Biochemist: The target is a barnase inhibitor from Rhodococcus: MSHSNAVYVIDGRRIRSLEDFFCVVGGTVSGPGGYFGRNLDAFADCLTGGYGTPDDGKFCFVWQYSSESRSALGYAETVRQLEIRFEQCHPDNKARVRRELDRAIAAEGPTVFDWLVDIFEFRNVELELQ

The starting minibinder is: MRELSEKEVRFILRRIRRFRKSGRPVDYDRRFENWSMADIKQFLYVAQVALSRARDPEDREMLEELIEFVAEYLSR

Computed backbone of the complex, before any changes:
Amino acid sequence: MSHSNAVYVIDGRRIRSLEDFFCVVGGTVSGPGGYFGRNLDAFADCLTGGYGTPDDGKFCFVWQYSSESRSALGYAETVRQLEIRFEQCHPDNKARVRRELDRAIAAEGPTVFDWLVDIFEFRNVELELQ
Amino acid sequence: MRELSEKEVRFILRRIRRFRKSGRPVDYDRRFENWSMADIKQFLYVAQVALSRARDPEDREMLEELIEFVAEYLSR
């Protein structure tokens, strides 16, 4: 059965950091140098529609070479991101972020890859991992 | 901080309205729990610009509530 959904391709080979993910997605949705969020909250909001994707919600993402992305966005990158978050977050959140950082250092808990996949799921945007 | 376009202001208004759509007291603490202080400050600035341009009374009330909360949050 044919669908008229727009398909946005994420080339996982181009993703070596969370920042790369935002650049790649911005490019595939909005063209080279395009914007589709530059932090997790903004990206999640962009997935809700009205920011370049079809207004009827008929779109999906295909993440090619996702095993390479999973490796690149593993615990080392997760530690890097949580170190930045610990330094920059509101003081009330530092104890929690420290605990999350310590878990990531021990290779426990979710990775950046897991954070991104969860965002697609919670926003009900179809994602295929290839 | 640079001057925001009308498109950027409307984008922010849509994000703020999404906060309200939950139908229950908005817990902005949880929304900001992973944000940098710089991003929270920028969000406040954008909300203030949006308020200066808003004409709809409902939008204005929403923005005033958000601005009051975020300013208090930053002062902790």

Structural biologist: None of these binders has been made or assayed, so structures and outcomes alike are predictions.

Biochemist: Round one mutates the binder with Leu4→Pro and Arg31→Asp. What happens?

Structural biologist: Leu4, in a loop, has no lasting contact with the target, while Arg31, in helix 2, forms salt bridges with the target's Asp41 and Asp45. Predicted binding is far weaker, and no reliable complex emerges. An acid facing those aspartates would probably be repelled, though the proline may contribute too.

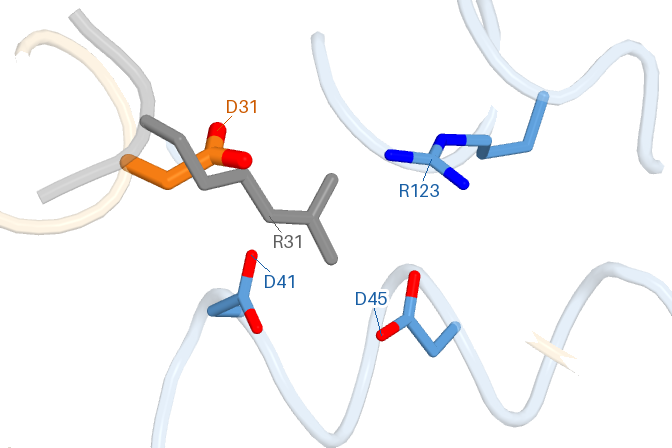
Arg31→Asp overlaid on the earlier pose, with the old side chain gray, the new one orange, and target Asp41, Asp45 and Arg123 blue. Throughout, dashed lines are the polar contacts of just the one model drawn; a bond that most other predictions lack is treated as absent in the text.

Biochemist: What about Lys7→Glu, Glu33→Gln and Asn34→Asp?

Structural biologist: Lys7, in helix 1, makes no steady contact. Glu33, in helix 2, hydrogen-bonds through its backbone to target Asn93 and Arg96, also resting against that arginine and pairing with its charge. The loop residue Asn34 lies against target Arg85 and hydrogen-bonds to it and Arg96.

The variant ranks worse. Gln33 keeps the backbone bonds and packing but loses the salt bridge. Asp34 gains salt bridges to both arginines, yet sits near target Glu100. That repulsion may offset the gain, although no mutation is isolated here.

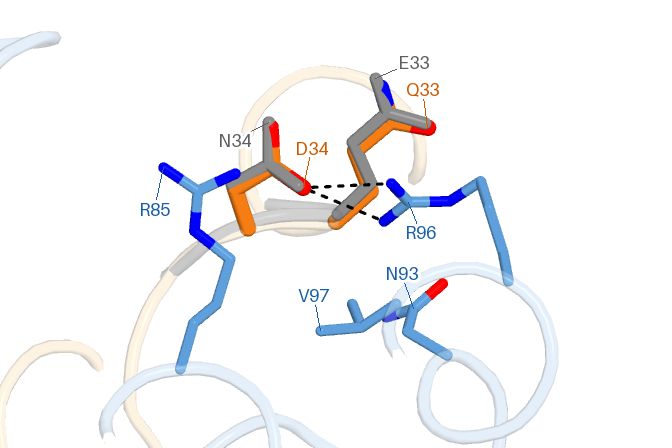
Glu33→Gln and Asn34→Asp with target Arg85, Asn93, Arg96 and Val97.

Biochemist: How does Met37→Phe fare?

Structural biologist: Met37, in helix 3, nestles against target His90 and shares a backbone-to-backbone hydrogen bond with target Gln88. The mutant is predicted to bind far more weakly, and its placement is uncertain. A flexible methionine probably fits this surface in a way that a rigid, wider ring cannot.

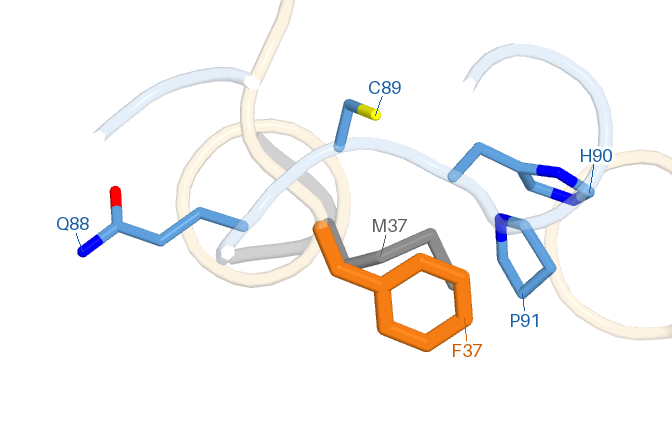
Met37→Phe with target Gln88, Cys89, His90 and Pro91.

Biochemist: And Tyr73→Asn?

Structural biologist: Tyr73, in helix 4, packs against target His90, with a backbone hydrogen bond to it and a hydrogen bond to target Asn93. The predicted effect is strongly negative, leaving no dependable binding arrangement. Asparagine can form hydrogen bonds, but likely lacks the reach and broad packing face of tyrosine.

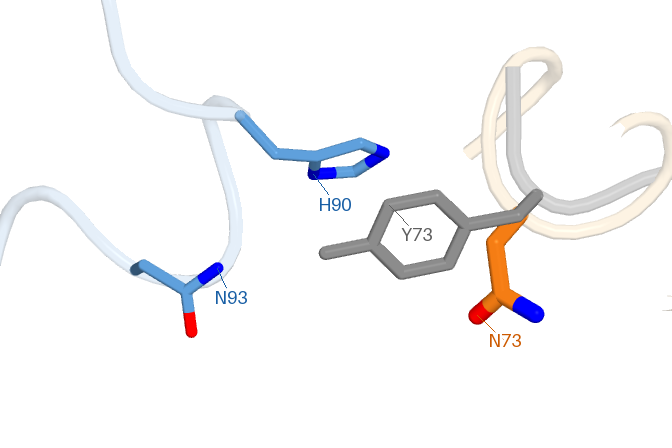
Tyr73→Asn overlaid on the earlier pose, with target His90 and Asn93.

Biochemist: Suppose Arg18→Lys accompanies Tyr73→Asn?

Structural biologist: Arg18, in helix 1, leans on target Thr48, and Tyr73 meets target His90 and Asn93 as before. This pair ranks far worse, with no trustworthy model of the complex. Losing the tyrosine could account for that alone, so we learn little about lysine.

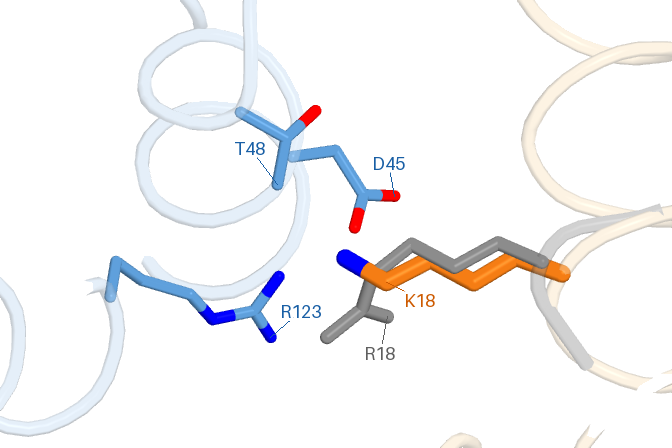
Arg18→Lys overlaid on the earlier pose, with target Asp45, Thr48 and Arg123.

Biochemist: What comes of Asn34→Glu with Asp39→Tyr?

Structural biologist: Asn34 hydrogen-bonds to target Arg85 and Arg96, while Asp39, in helix 3, only grazes the target's Asn39. Predicted binding is much weaker, and the new contacts cannot be assigned. An acid near target Glu100 could be responsible, as could a bulky ring at the edge of the interface.

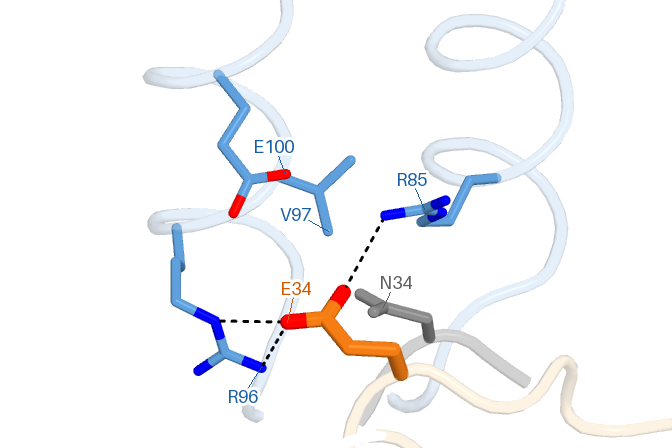
Asn34→Glu with target Arg85, Arg96, Val97 and Glu100.

Biochemist: And Phe32→Ile with Asn34→Asp?

Structural biologist: Phe32, in helix 2, just brushes target Asn93, and Asn34 has the same arginine partners. The design ranks far worse and has no settled position on the target. Every variant with an acid at binder position 34 has lost ground, suggesting that the neutral amide suits it, but each carried other mutations. The starting design remains the current lead.

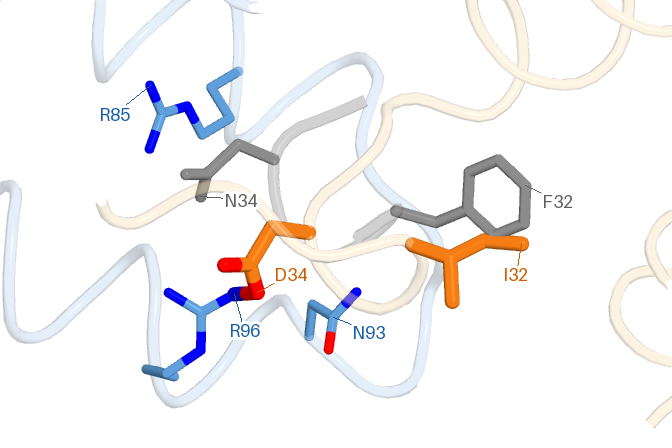
Asn34→Asp and Phe32→Ile with target Arg85, Asn93 and Arg96.

Biochemist: Round eight brings Ile12→Val, Glu33→Gln and Gln42→Ala. What do they do?

Structural biologist: Neither Ile12 in helix 1 nor Gln42 in helix 3 steadily touches the target. Glu33 has its backbone bonds to target Asn93 and Arg96, plus the salt bridge to the latter. This design is predicted to bind more tightly, and all three mutations carry forward into the current lead.

Gln33 retains the backbone bonds and packing, so the salt bridge appears dispensable. The binder's Val12 and Ala42 add no contacts, leaving the gain unexplained.

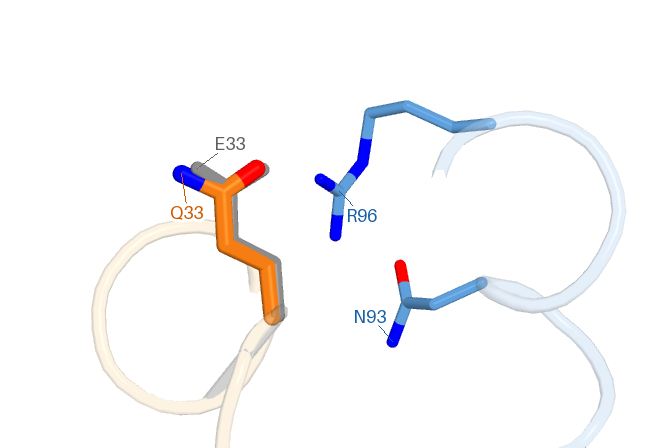
Glu33→Gln with target Asn93 and Arg96.

Biochemist: What follows from Asp29→Glu and Glu68→Ala?

Structural biologist: Asp29, in helix 2, and Glu68, in helix 4, both lack a regular target partner. The predicted effect is positive, so both mutations join the current lead.

Ala68 makes no contact, and Glu29 approaches target Asp92, a like charge. Elsewhere, binder Arg31 gives up its salt bridges to target Asp41 and Asp45, while binder Arg18 gains one to Asp45 and nears target Arg123. Binder Arg14 shifts its hydrogen bond from the backbone of target Gly50 to that of Gly49. This rearrangement may help overall, but neither mutation can take sole credit.

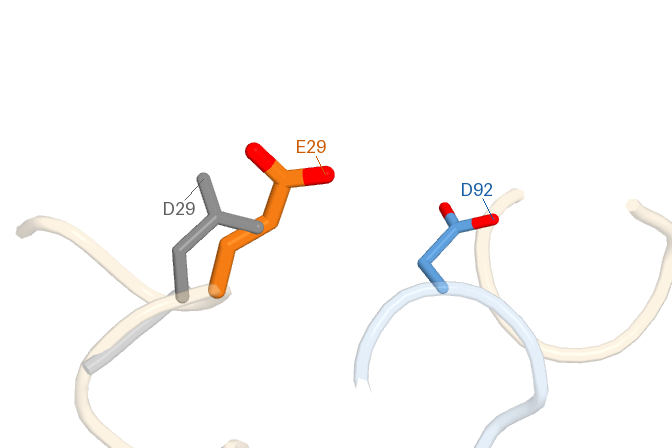
Asp29→Glu with target Asp92.

Biochemist: How about Arg2→Pro and Leu66→Val?

Structural biologist: Arg2, in the opening loop, and Leu66, in helix 4, have no sustained target contact. Predicted binding is essentially unchanged, and the current lead stays. The replacements don't engage the target either, which probably explains the tolerance.

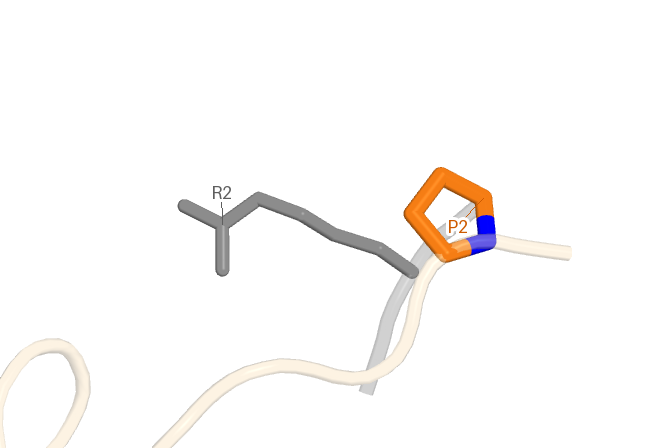
Arg2→Pro, with no target residue near enough to draw.

Biochemist: What does Lys7→Glu do by itself?

Structural biologist: Lys7 still has no steady partner, and the mutant ranks about the same, so it is not kept. Glu7 makes no lasting contact, though binder Arg18 loses its salt bridge to target Asp45. That bridge seems to matter little. The result also points toward Asn34→Asp as the likelier liability in round two, albeit in a different background.

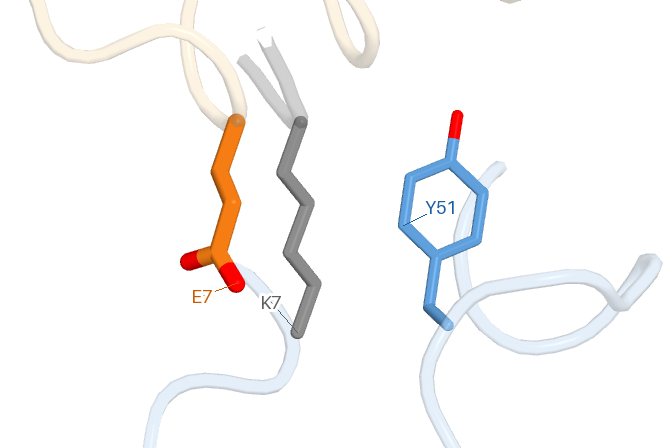
Lys7→Glu with target Tyr51.

Biochemist: What happens with Arg15→Asn, Gln33→Glu and Tyr73→Thr?

Structural biologist: Arg15, in helix 1, packs against target Ala42 and Asp45 and forms a salt bridge with the latter. Gln33 hydrogen-bonds to target Asn93 and Arg96, and Tyr73 to target His90 and Asn93. The combination is predicted to bind far more weakly, with no convincing docked structure. Glu33 was compatible with the starting interface, so I suspect the lost arginine charge, the lost aromatic ring, or both.

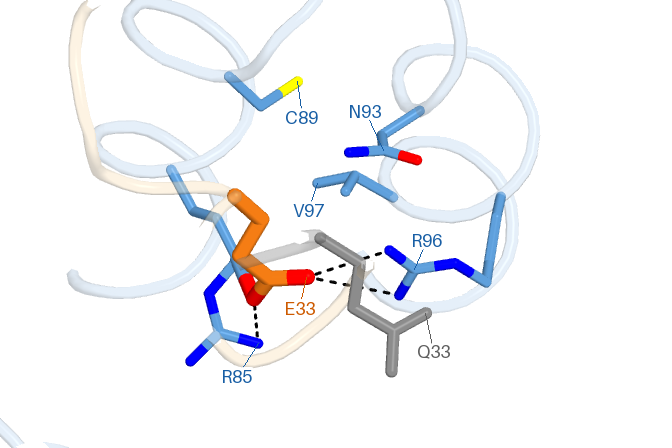
Gln33→Glu with target Arg85, Cys89, Asn93, Arg96 and Val97.

Biochemist: And Glu29→Phe?

Structural biologist: Glu29 sits near the negative charge of target Asp92. With phenylalanine, predicted binding is weaker, so glutamate stays. Phe29 finds no steady partner. Binder Arg31 regains its bridges to target Asp41 and Asp45, while binder Arg18 loses its bridge to Asp45 and moves from target Arg123. The contacts don't clearly explain the loss, but removing an apparent repulsion is evidently no guarantee of improvement.

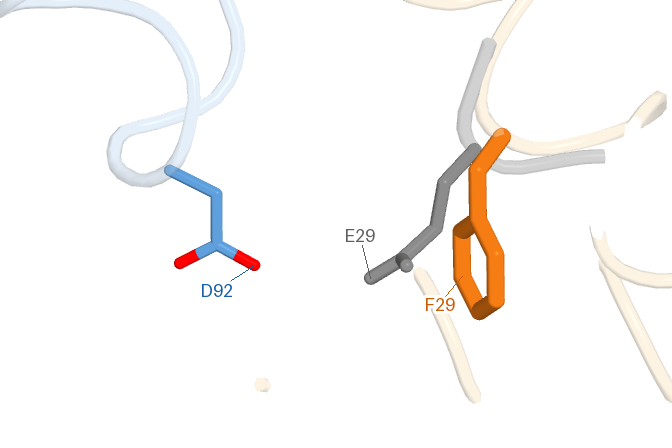
Glu29→Phe with target Asp92.

Biochemist: What about Phe19→Trp?

Structural biologist: Phe19, in helix 1, has no persistent target contact. Predicted binding is stronger, and the mutation enters the current lead. Trp19 hydrogen-bonds to target Asp45. Tryptophan stays aromatic while adding a ring NH that can donate to a carboxylate, which is the likely benefit. Meanwhile, binder Arg14 returns to the backbone of target Gly50, and binder Arg18 loses both its Asp45 bridge and its proximity to target Arg123.

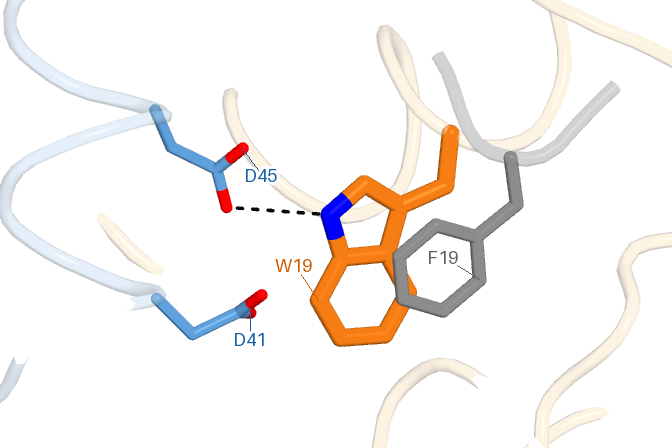
Phe19→Trp with target Asp41 and Asp45.

Biochemist: How does Tyr73→Asp compare?

Structural biologist: Tyr73 still lies against target His90 and hydrogen-bonds to it and Asn93. This mutant ranks far worse and cannot be placed reliably. As with asparagine, a short polar side chain probably cannot replace the ring, and the charge may be unwelcome near target Asp92.

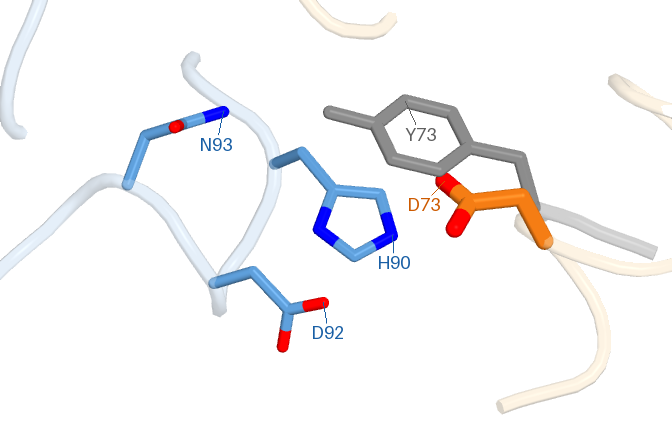
Tyr73→Asp overlaid on the earlier pose, with target His90, Asp92 and Asn93.

Biochemist: And Glu65→Asp?

Structural biologist: Glu65, in helix 4, has no stable contact with the target. The predicted effect is neutral, and the current lead stands. Asp65 likewise has no partner, so shortening this acid presumably matters little.

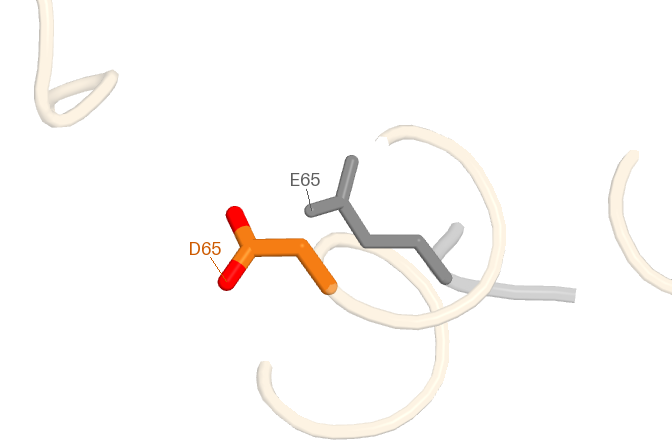
Glu65→Asp, with no target residue near enough to draw.

Biochemist: Which design comes out best overall?

Structural biologist: The one from round fourteen, which ranks far better than the start and has a confidently predicted interface. It carries Ile12→Val, Phe19→Trp, Asp29→Glu, Glu33→Gln, Gln42→Ala and Glu68→Ala.

Its sequence is: MRELSEKEVRFVLRRIRRWRKSGRPVDYERRFQNWSMADIKAFLYVAQVALSRARDPEDREMLEELIAFVAEYLSR

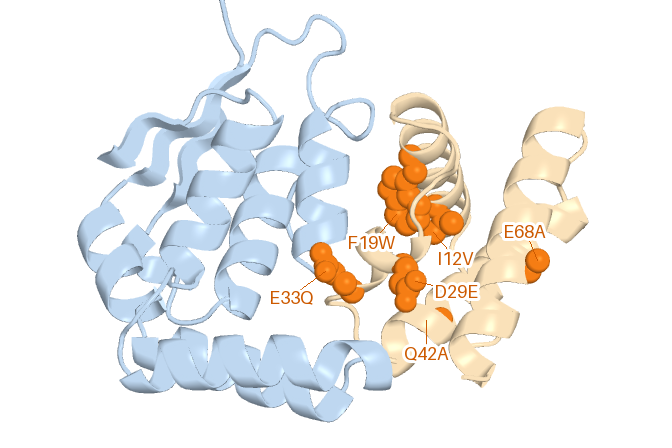
The final complex, with the target pale blue, the binder pale orange, and side chains that differ from the start as orange spheres.

Biochemist: So what does this target want from a binder?

Structural biologist: Around the target's acidic Asp41 and Asp45, the predictions favor positive charge and hydrogen-bond donors, supplied by binder Arg15 and Trp19. Around target His90, they favor a flexible hydrophobic side chain at binder Met37 and a large aromatic one that can hydrogen-bond at Tyr73. Single mutations give the clearest support for Trp19, Met37 and Tyr73. Facing target Arg85, Asn93 and Arg96, the binder's neutral amides Gln33 and Asn34 appear sufficient.

Other modelled contacts were never probed by mutation: binder Phe11 against target Tyr35 and Tyr51, Arg14 with the target's Gly50 backbone, Trp35 against target Asp41, Ser36 against target Gln88, and Arg76 with target His90 and Asp92.

On the binder, the predictions argue against short polar residues at position 73 and phenylalanine at 29 or 37. They also disfavor acids at 31 or 34 and the loss of Arg15, though more tentatively, because those mutations always came with others.